# Designing an antibody Fv against a DUF2922 domain-containing protein from Leeuwenhoekiella

Target sequence: MKNYIVFFLKSDGTSDSTSADYITLKDFDSFPTKSELIKSAIEKIGSSNGRIRFKGISGIIEVSEEDLNNWKQ

Starting Fv, each chain numbered sequentially: VH: EVQLVESGGGLVKPGGSLRLSCAASGFTFSKYNMHWVRQAPGKGLEWVSSIGAYLGTTYYADSVKGRFTISRDNSGNSLFLQMNSLRVEDTAVYYCARDDTEVRNGRLTSVFTNWGQGTLVTVSS VL: QSVLTQTPSASGTPGQRVTISCSGSRSNIGDNDVYWFQQFPGAAPQLLIYRNNERASGVPARFSGSKSDTSASLAISGLRSEDEAHYYCAAEDGNAFTRVFGGGTKVTVL

Co-folded model of the target and the binder:
């Protein structure tokens, strides 16, 4: 099982600003599909007013369980 | 063949509790956002609760917040709704629904392609 | 009270066009996609239209959807007796997981 930290970009459709965010994925059998990455990022966005848009994956790193736990502190 | 089968409905007194189940088959359950939608007799549809596929994020209608808890067991292909402090106005047929999520314009587009047959909850003294 | 406001009923004779309206707000219809469901008596709802105007698999071309600003419409052209059902609009509201529904429109074929 593999774990990942996924960095992504989002923007507000009413402004020109772009911001970064991240999610952590645990216990994957294999590298996440593009669809899985995007859906996970949008789940993190979830509480937006519907104008916030996912803009892209900016980075993916595979991490050990120990490193992931240290990351979340 | 996609199937969703609700169970656990029945007659209960106000203030009581019930736990609804939705058994899923014919698809990879863990990859889909799932929803509960209810319909009071002779009335329209009302969204109740949702749970995300990847982060397990939960959402509730204001009318049930604090009383209902949605959960899922991905290894058992099951969705649940724990209903506590039941009221007469909770009387309804409860449906589970699969969300065939698509990404469009950087947003998630929900597509409720599959619904179960529903299970009746009656709250009456 | 439903969050989205639908006309409560509509009727027509076979071959006529019937239009159902659905009114909401910016946080739902304005910012998000609209869905339409058809429900026959005693049955679960079935998806009819998604993403404002796209027909679900097997849905005849006489069903069409549209939206403008915070309102949406379902049109049934060439009305048939088998179109007699309840029709519900729905949308996300504020985020990708919360949903609001209209109160439903009963379509009667005269």
């Amino acid at each position: 099982m593999k774990n990942y930290i996924v960095f992504f970009l989002k923007s507000d459709g009413t402004s020109d600003s772009t911001s970064a965010d991240y999610i952590t994925l645990k216990d994957f059998d294999s590298f996440p599909t593009k669809s899985e990455l995007i859906k996970s990022a949008i789940e993190k966005i979830g509480s937006s007013n519907g104008r916030i848009r996912f803009k892209g994956i900016s980075g993916i790193i595979e991490v050990s369980e120990e490193d992931l736990n240290n990351w979340k502190q | 063949e996609v199937q969703l089968v609700e169970s656990g409905g029945g007659l209960v007194k106000p203030g009581g509790s019930l736990r609804l189940s939705c058994a899923a088959s014919g698809f990879t359950f863990s990859k889909y956002n799932m929803h509960w939608v209810r319909q009071a007799p002779g009335k329209g549809l009302e969204w109740v609760s949702s749970i995300g596929a990847y982060l397990g994020t939960t959402y509730y209608a204001d009318s049930v917040k604090g009383r209902f808890t949605i959960s899922r067991d991905n290894s058992g292909n099951s969705l649940f709704l724990q209903m506590n402090s039941l009221r007469v106005e909770d009387t309804a047929v409860y449906y589970c629904a699969r969300d065939d999520t698509e990404v469009r314009n950087g947003r998630l587009t929900s597509v409720f392609t599959n619904w179960g047959q529903g299970t009746l909850v009656t709250v009456s003294s | 009270q439903s969050v989205l406001t639908q006309t409560p009923s509509a009727s027509g004779t076979p071959g006529q066009r019937v239009t159902i309206s659905c009114s909401g707000s910016r946080s739902n219809i304005g910012d998000n996609d609209v869905y339409w469901f058809q429900q026959f008596p005693g049955a679960a709802p079935q998806l009819l239209i998604y993403r404002n105007n796209e027909r679900a698999s097997g849905v005849p071309a006489r069903f069409s959807g549209s939206k403008s600003d915070t309102s949406a419409s379902l049109a049934i052209s060439g009305l048939r007796s088998e179109d007699e059902a309840h029709y519900y609009c729905a949308a996300e509201d504020g985020n990708a997981f919360t949903r609001v529904f209209g109160g439903g429109t009963k379509v009667t074929v005269l």

All structures and binding outcomes here are computed predictions, untested by experiment.

## Trial 1

With serine in place of both heavy-chain Val103 and Arg107, the design is predicted to rank below the parent, the best design so far. No reliable pose emerges. The change removes an arginine unfavorably close to target Arg53, but also the valine covering target Ile38, and that hydrophobic loss may matter more.

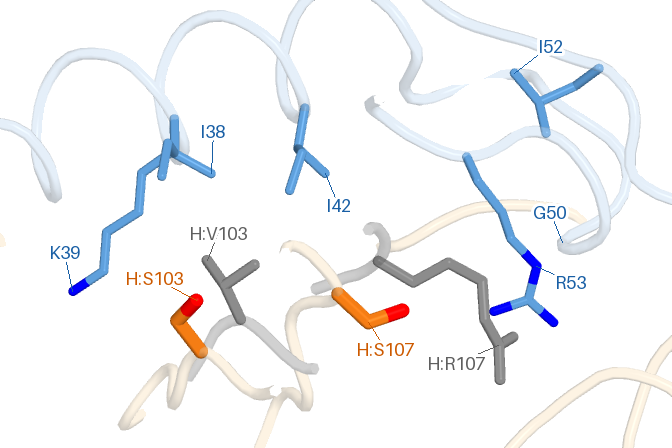
Serine at heavy-chain 103 and 107, overlaid on the parent's pose near target Ile38 and Arg53, with old side chains gray, new ones orange and target residues blue. Dashes in these pictures mark polar contacts in a single prediction; the text goes by what most predictions agree on, which may be fewer bonds.

## Trial 2

With serine in place of heavy-chain Phe112, aspartate in place of light-chain Glu92 and isoleucine in place of light-chain Asp93, predicted affinity is far higher. Only position 93 gains a steady contact, a backbone hydrogen bond to target Ser47. Light-chain Asn95 now bonds to the target's Gly46 backbone, and light-chain Asn95 and Phe97 replace heavy-chain Leu108 against target Ile42. The light-chain loop seems better seated, though no single substitution can take the credit. This becomes the parent.

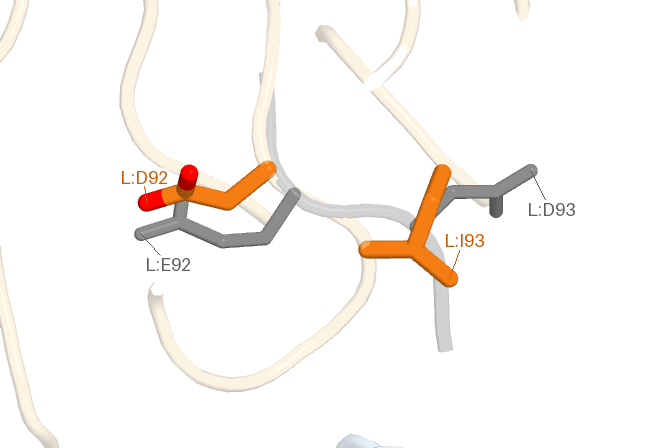
Isoleucine at light-chain 93 and aspartate at 92, with no target residue near enough to draw.

## Trial 3

When histidine goes in place of heavy-chain Leu55 and leucine in place of heavy-chain Val103, the modelled complex is weaker. Histidine adds hydrogen bonds to target Ser40 but leaves Lys44, while leucine trades target Ile42 for Phe54. The new polar contacts may not repay the disturbed packing.

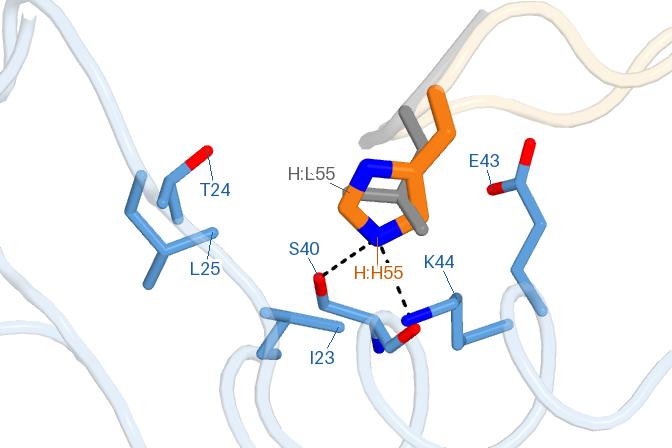
Histidine at heavy-chain 55 among target Ile23, Ser40, Glu43 and Lys44.

## Trial 4

Proline in place of heavy-chain Gly106 and methionine in place of light-chain Phe97 put the design far below the parent in predicted binding. Gly106 pairs backbone to backbone with target strand residue Phe54. Proline, which has no amide hydrogen and restricts the backbone, loses that bond and rests against Arg53. Methionine only grazes target Glu43, where the ring covered both Ile42 and Glu43.

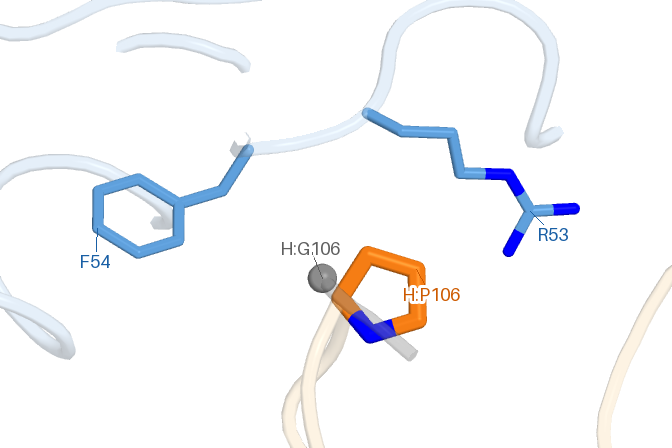
Proline at heavy-chain 106 beside target Arg53 and Phe54.

## Trial 5

Predicted affinity rises with isoleucine in place of heavy-chain Thr113 and proline in place of light-chain Ala96. Neither position steadily touches the target. Heavy-chain Leu108 takes target Ile42 back from the light chain, and heavy-chain Lys31 loses its salt bridge to target Glu36. These shifts do not explain the gain, although proline may stiffen its loop. Both substitutions pass into the new parent.

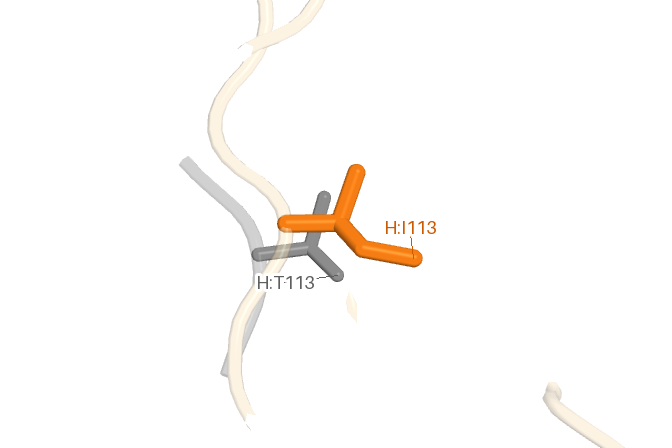
Isoleucine at heavy-chain 113, with no target residue near enough to draw.

## Trial 6

With aspartate in place of light-chain Ile93 and serine in place of light-chain Gly94, the predicted complex is much weaker. Serine gains a backbone hydrogen bond with target Asn49, but position 93 loses its slight contact, and light-chain Asn95 and Phe97 both let go of target Gly46. The loop appears to shift off its seat.

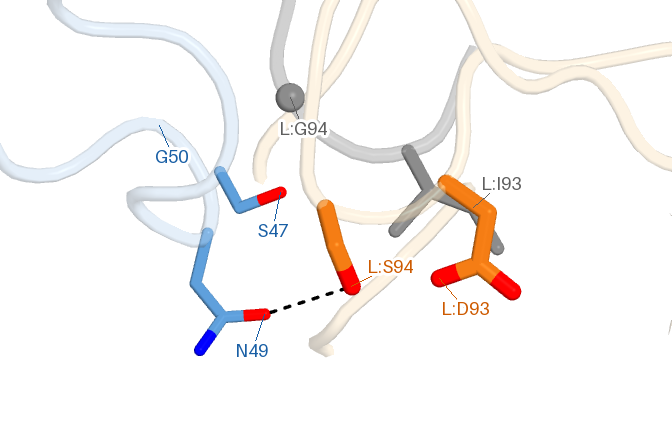
Serine at light-chain 94 and aspartate at 93 near target Ser47, Asn49 and Gly50.

## Trial 7

Arginine in place of light-chain Gly94 and tryptophan in place of light-chain Phe97 leave predicted binding far below the parent's. Arginine lies against target Ser47 and Gly50, which glycine only brushed, and tryptophan trades Gly46 for Ile42. Light-chain Thr98 loses its hydrogen bond to target Ser47, suggesting that the added bulk displaces the loop.

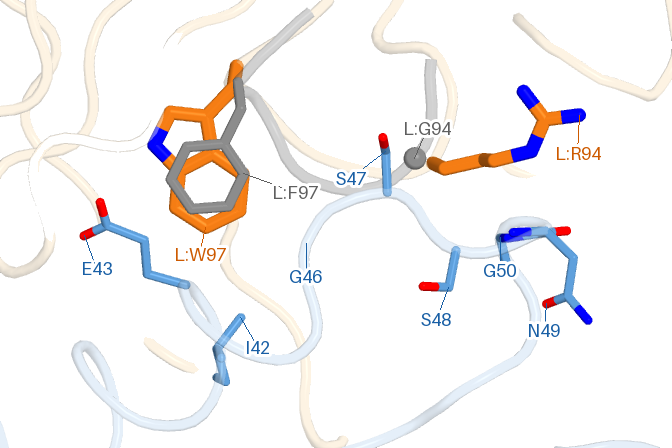
Tryptophan at light-chain 97 and arginine at 94 along target Ile42, Glu43 and Gly46 to Gly50.

## Trial 8

Computed affinity is essentially unchanged with aspartate in place of heavy-chain Asn105 and phenylalanine in place of heavy-chain Arg107. Phenylalanine removes the like-charge pairing with target Arg53 and lies across Gly50, Ile52 and Arg53. Aspartate forms no salt bridge, however, and position 105 loses its backbone hydrogen bond to Arg53. The effects may cancel, and the parent stays.

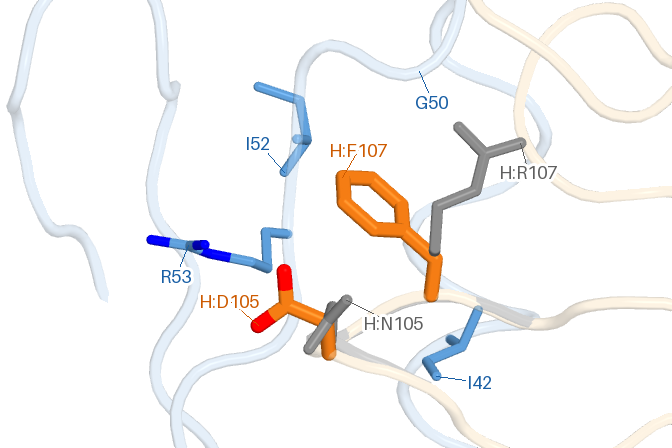
Phenylalanine at heavy-chain 107 and aspartate at 105 near target Gly50, Ile52 and Arg53.

## Trial 9

When asparagine goes in place of heavy-chain Tyr54 and glutamine in place of heavy-chain Val103, the modelled complex is about as tight, and the parent is kept. Asparagine loses target Glu36 but retains Lys39, Ser40 and the backbone bond to Glu43. Glutamine leaves Lys39 but still covers Ile38 and Ile42. Neither original side chain seems indispensable.

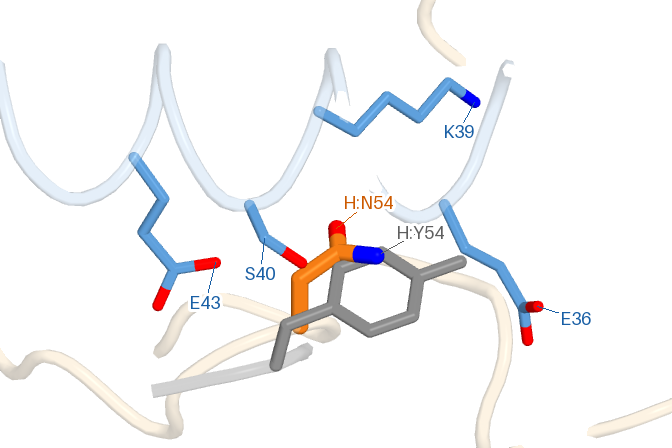
Asparagine at heavy-chain 54 beside target Glu36, Lys39, Ser40 and Glu43.

## Trial 10

Three heavy-chain substitutions, glutamine in place of Lys31, glycine in place of Leu55 and glutamine in place of Gly106, are predicted to rank far below the parent. The pose is too uncertain to read. Lys31 hardly reached target Glu36, so likelier causes are losing leucine's packing against target Ile23, Glu43 and Lys44, or disturbing the backbone pairing with target Phe54.

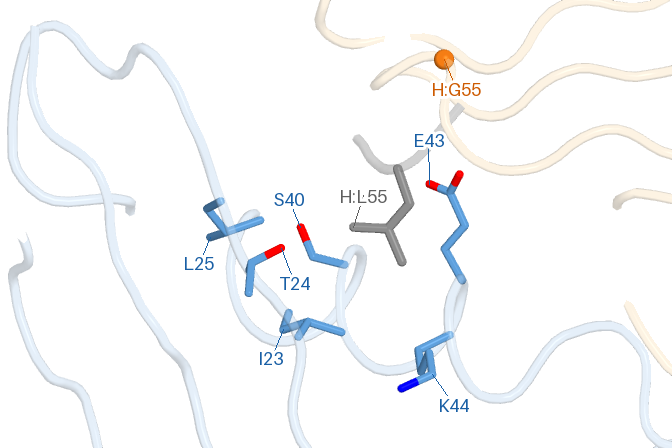
Glycine at heavy-chain 55, overlaid on the parent's pose near target Ile23, Glu43 and Lys44.

## Trial 11

Predicted affinity holds about level with alanine in place of heavy-chain Thr57 and tyrosine in place of light-chain Phe97. Alanine loses the side-chain hydrogen bond to target Glu43 but keeps the backbone one. Tyrosine preserves the ring's packing on target Glu43 and Gly46 and adds a bond to the Glu43 backbone. This looks like an even exchange, and the parent remains.

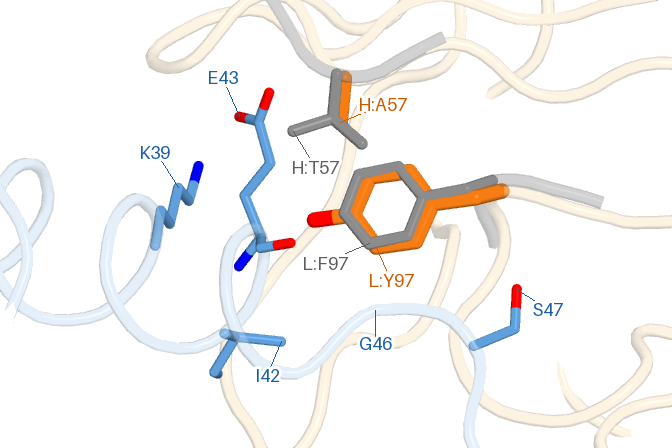
Tyrosine at light-chain 97 and alanine at heavy-chain 57 around target Glu43 and Gly46.

## Trial 12

With lysine in place of heavy-chain Gly52, histidine in place of heavy-chain Leu55 and asparagine in place of light-chain Gly94, the predicted complex is much weaker. No dependable pose is found. Lysine might seem a natural partner for target Glu43, but heavy-chain residues 53 to 57 already hold that glutamate through their backbone, probably leaving little room. The other substitutions may also contribute.

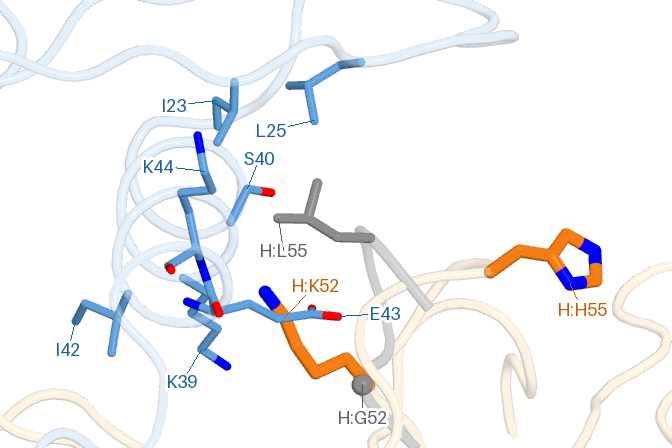
Histidine at heavy-chain 55 and lysine at 52, overlaid on the parent's pose around target Ser40, Glu43 and Lys44.

## Trial 13

Tyrosine in place of heavy-chain Thr57, with alanine in place of both heavy-chain Gly106 and light-chain Gly94, puts predicted binding below the parent's. Tyrosine reaches target Lys44 but gives up threonine's side-chain bond to Glu43. Even alanine at 106 loses the pairing with target Phe54, and as Ala94 meets target Ser47, light-chain Thr98 loses its bond there. Hydrogen bonds gained elsewhere apparently do not compensate.

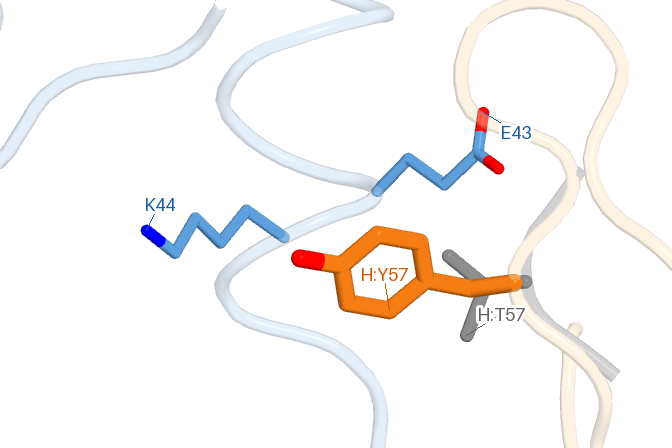
Tyrosine at heavy-chain 57 beside target Glu43 and Lys44.

## Trial 14

Modelled affinity falls with asparagine in place of light-chain Gly94 and glycine in place of light-chain Asn95. Moving the asparagine one place earlier gains packing on target Ser47 but forfeits the hydrogen bond to the Gly46 backbone. Light-chain Phe97 and Thr98 also lose their holds on target Gly46 and Ser47, respectively, so the amide's exact position probably matters.

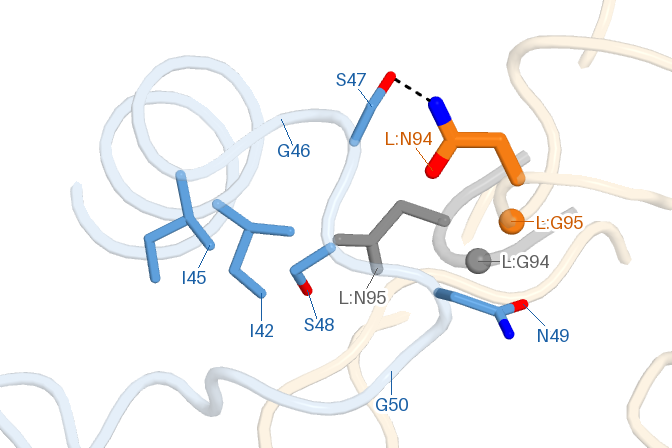
Asparagine at light-chain 94 and glycine at 95 along target Gly46 to Gly50.

## Trial 15

When tryptophan goes in place of heavy-chain Gly52 and glutamine in place of heavy-chain Gly56, the computed complex is far weaker. Tryptophan presses on target Glu43, and position 56 keeps its backbone bond, but heavy-chain Ala53 and light-chain Phe97 lose that glutamate. Heavy-chain Leu55 also leaves target Ile23. Crowding seems to outweigh a restored salt bridge between heavy-chain Lys31 and target Glu36.

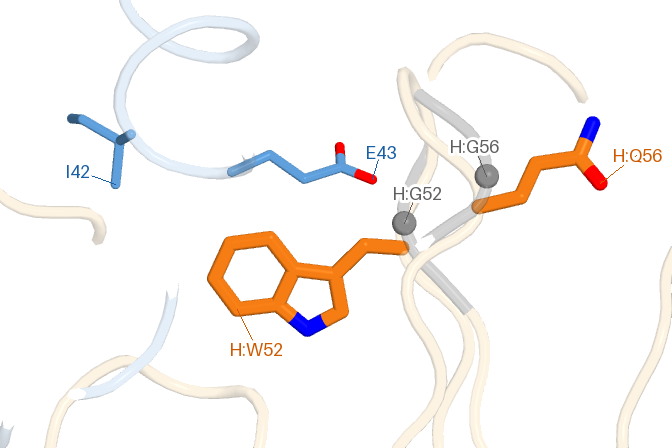
Tryptophan at heavy-chain 52 and glutamine at 56 near target Ile42 and Glu43.

## Trial 16

Threonine in place of heavy-chain Asn33, aspartate in place of light-chain Ile93 and tyrosine in place of light-chain Phe97 are predicted to rank far below the parent. Positions 33 and 93 make no steady contact, tyrosine only skims target Glu43, and the light-chain hydrogen bonds to target Gly46 and Ser47 disappear. Tyrosine was tolerated in trial 11, whereas Asp93 accompanied the same Gly46 loss in trial 6, making aspartate the likelier cause.

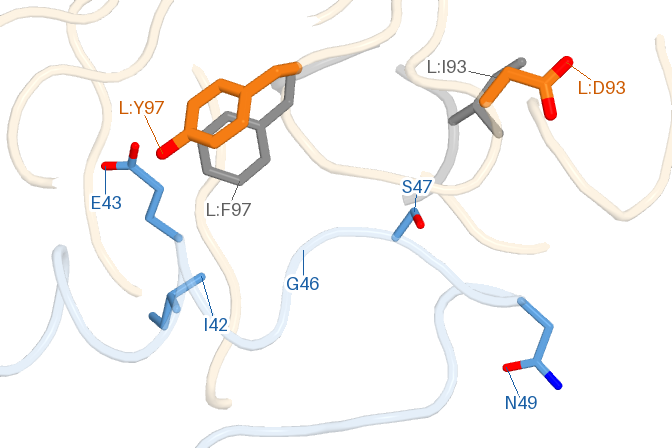
Tyrosine at light-chain 97 and aspartate at 93 near target Glu43, Gly46, Ser47 and Asn49.

## What the target wants

The best design comes from trial 5, carrying heavy-chain Ser112 and Ile113 and light-chain Asp92, Ile93 and Pro96. It is predicted to bind far better than the starting Fv, with a confidently modelled interface.

Final Fv: VH: EVQLVESGGGLVKPGGSLRLSCAASGFTFSKYNMHWVRQAPGKGLEWVSSIGAYLGTTYYADSVKGRFTISRDNSGNSLFLQMNSLRVEDTAVYYCARDDTEVRNGRLTSVSINWGQGTLVTVSS VL: QSVLTQTPSASGTPGQRVTISCSGSRSNIGDNDVYWFQQFPGAAPQLLIYRNNERASGVPARFSGSKSDTSASLAISGLRSEDEAHYYCAADIGNPFTRVFGGGTKVTVL

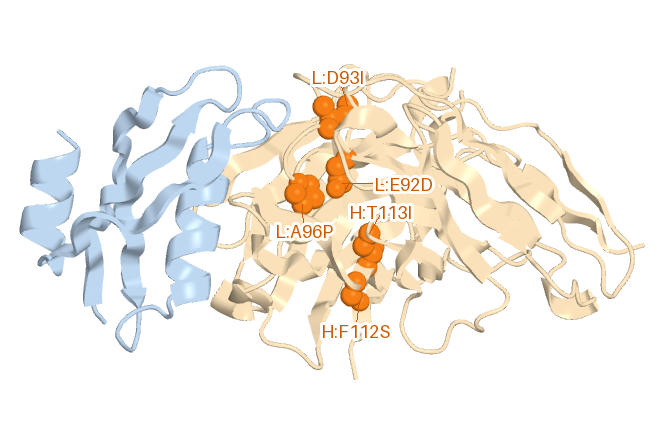
The final complex, with the target pale blue, the binder pale orange and side chains changed from the start as orange spheres.

The predictions favor a backbone cradle for target Glu43, formed by heavy-chain 53 to 57, with glycine at 52 and 56 and leucine at 55. Target Ile38, Lys39 and Ile42 are best covered by aliphatic carbon, here from heavy-chain Val103 and Leu108, though glutamine is tolerated at 103. Glycine at heavy-chain 106 preserves backbone pairing with target Phe54, while heavy-chain 54 and 107 appear more permissive.

On the light chain, the models prefer isoleucine at 93, glycine at 94, asparagine at 95 for target Gly46, a phenylalanine-sized ring at 97 and threonine at 98 for target Ser47. Since substitutions were always combined, these preferences are inferences. They argue against aspartate at light-chain 93, against filling the interface glycines, and against adding contacts at the cost of hydrogen bonds that seat the loops.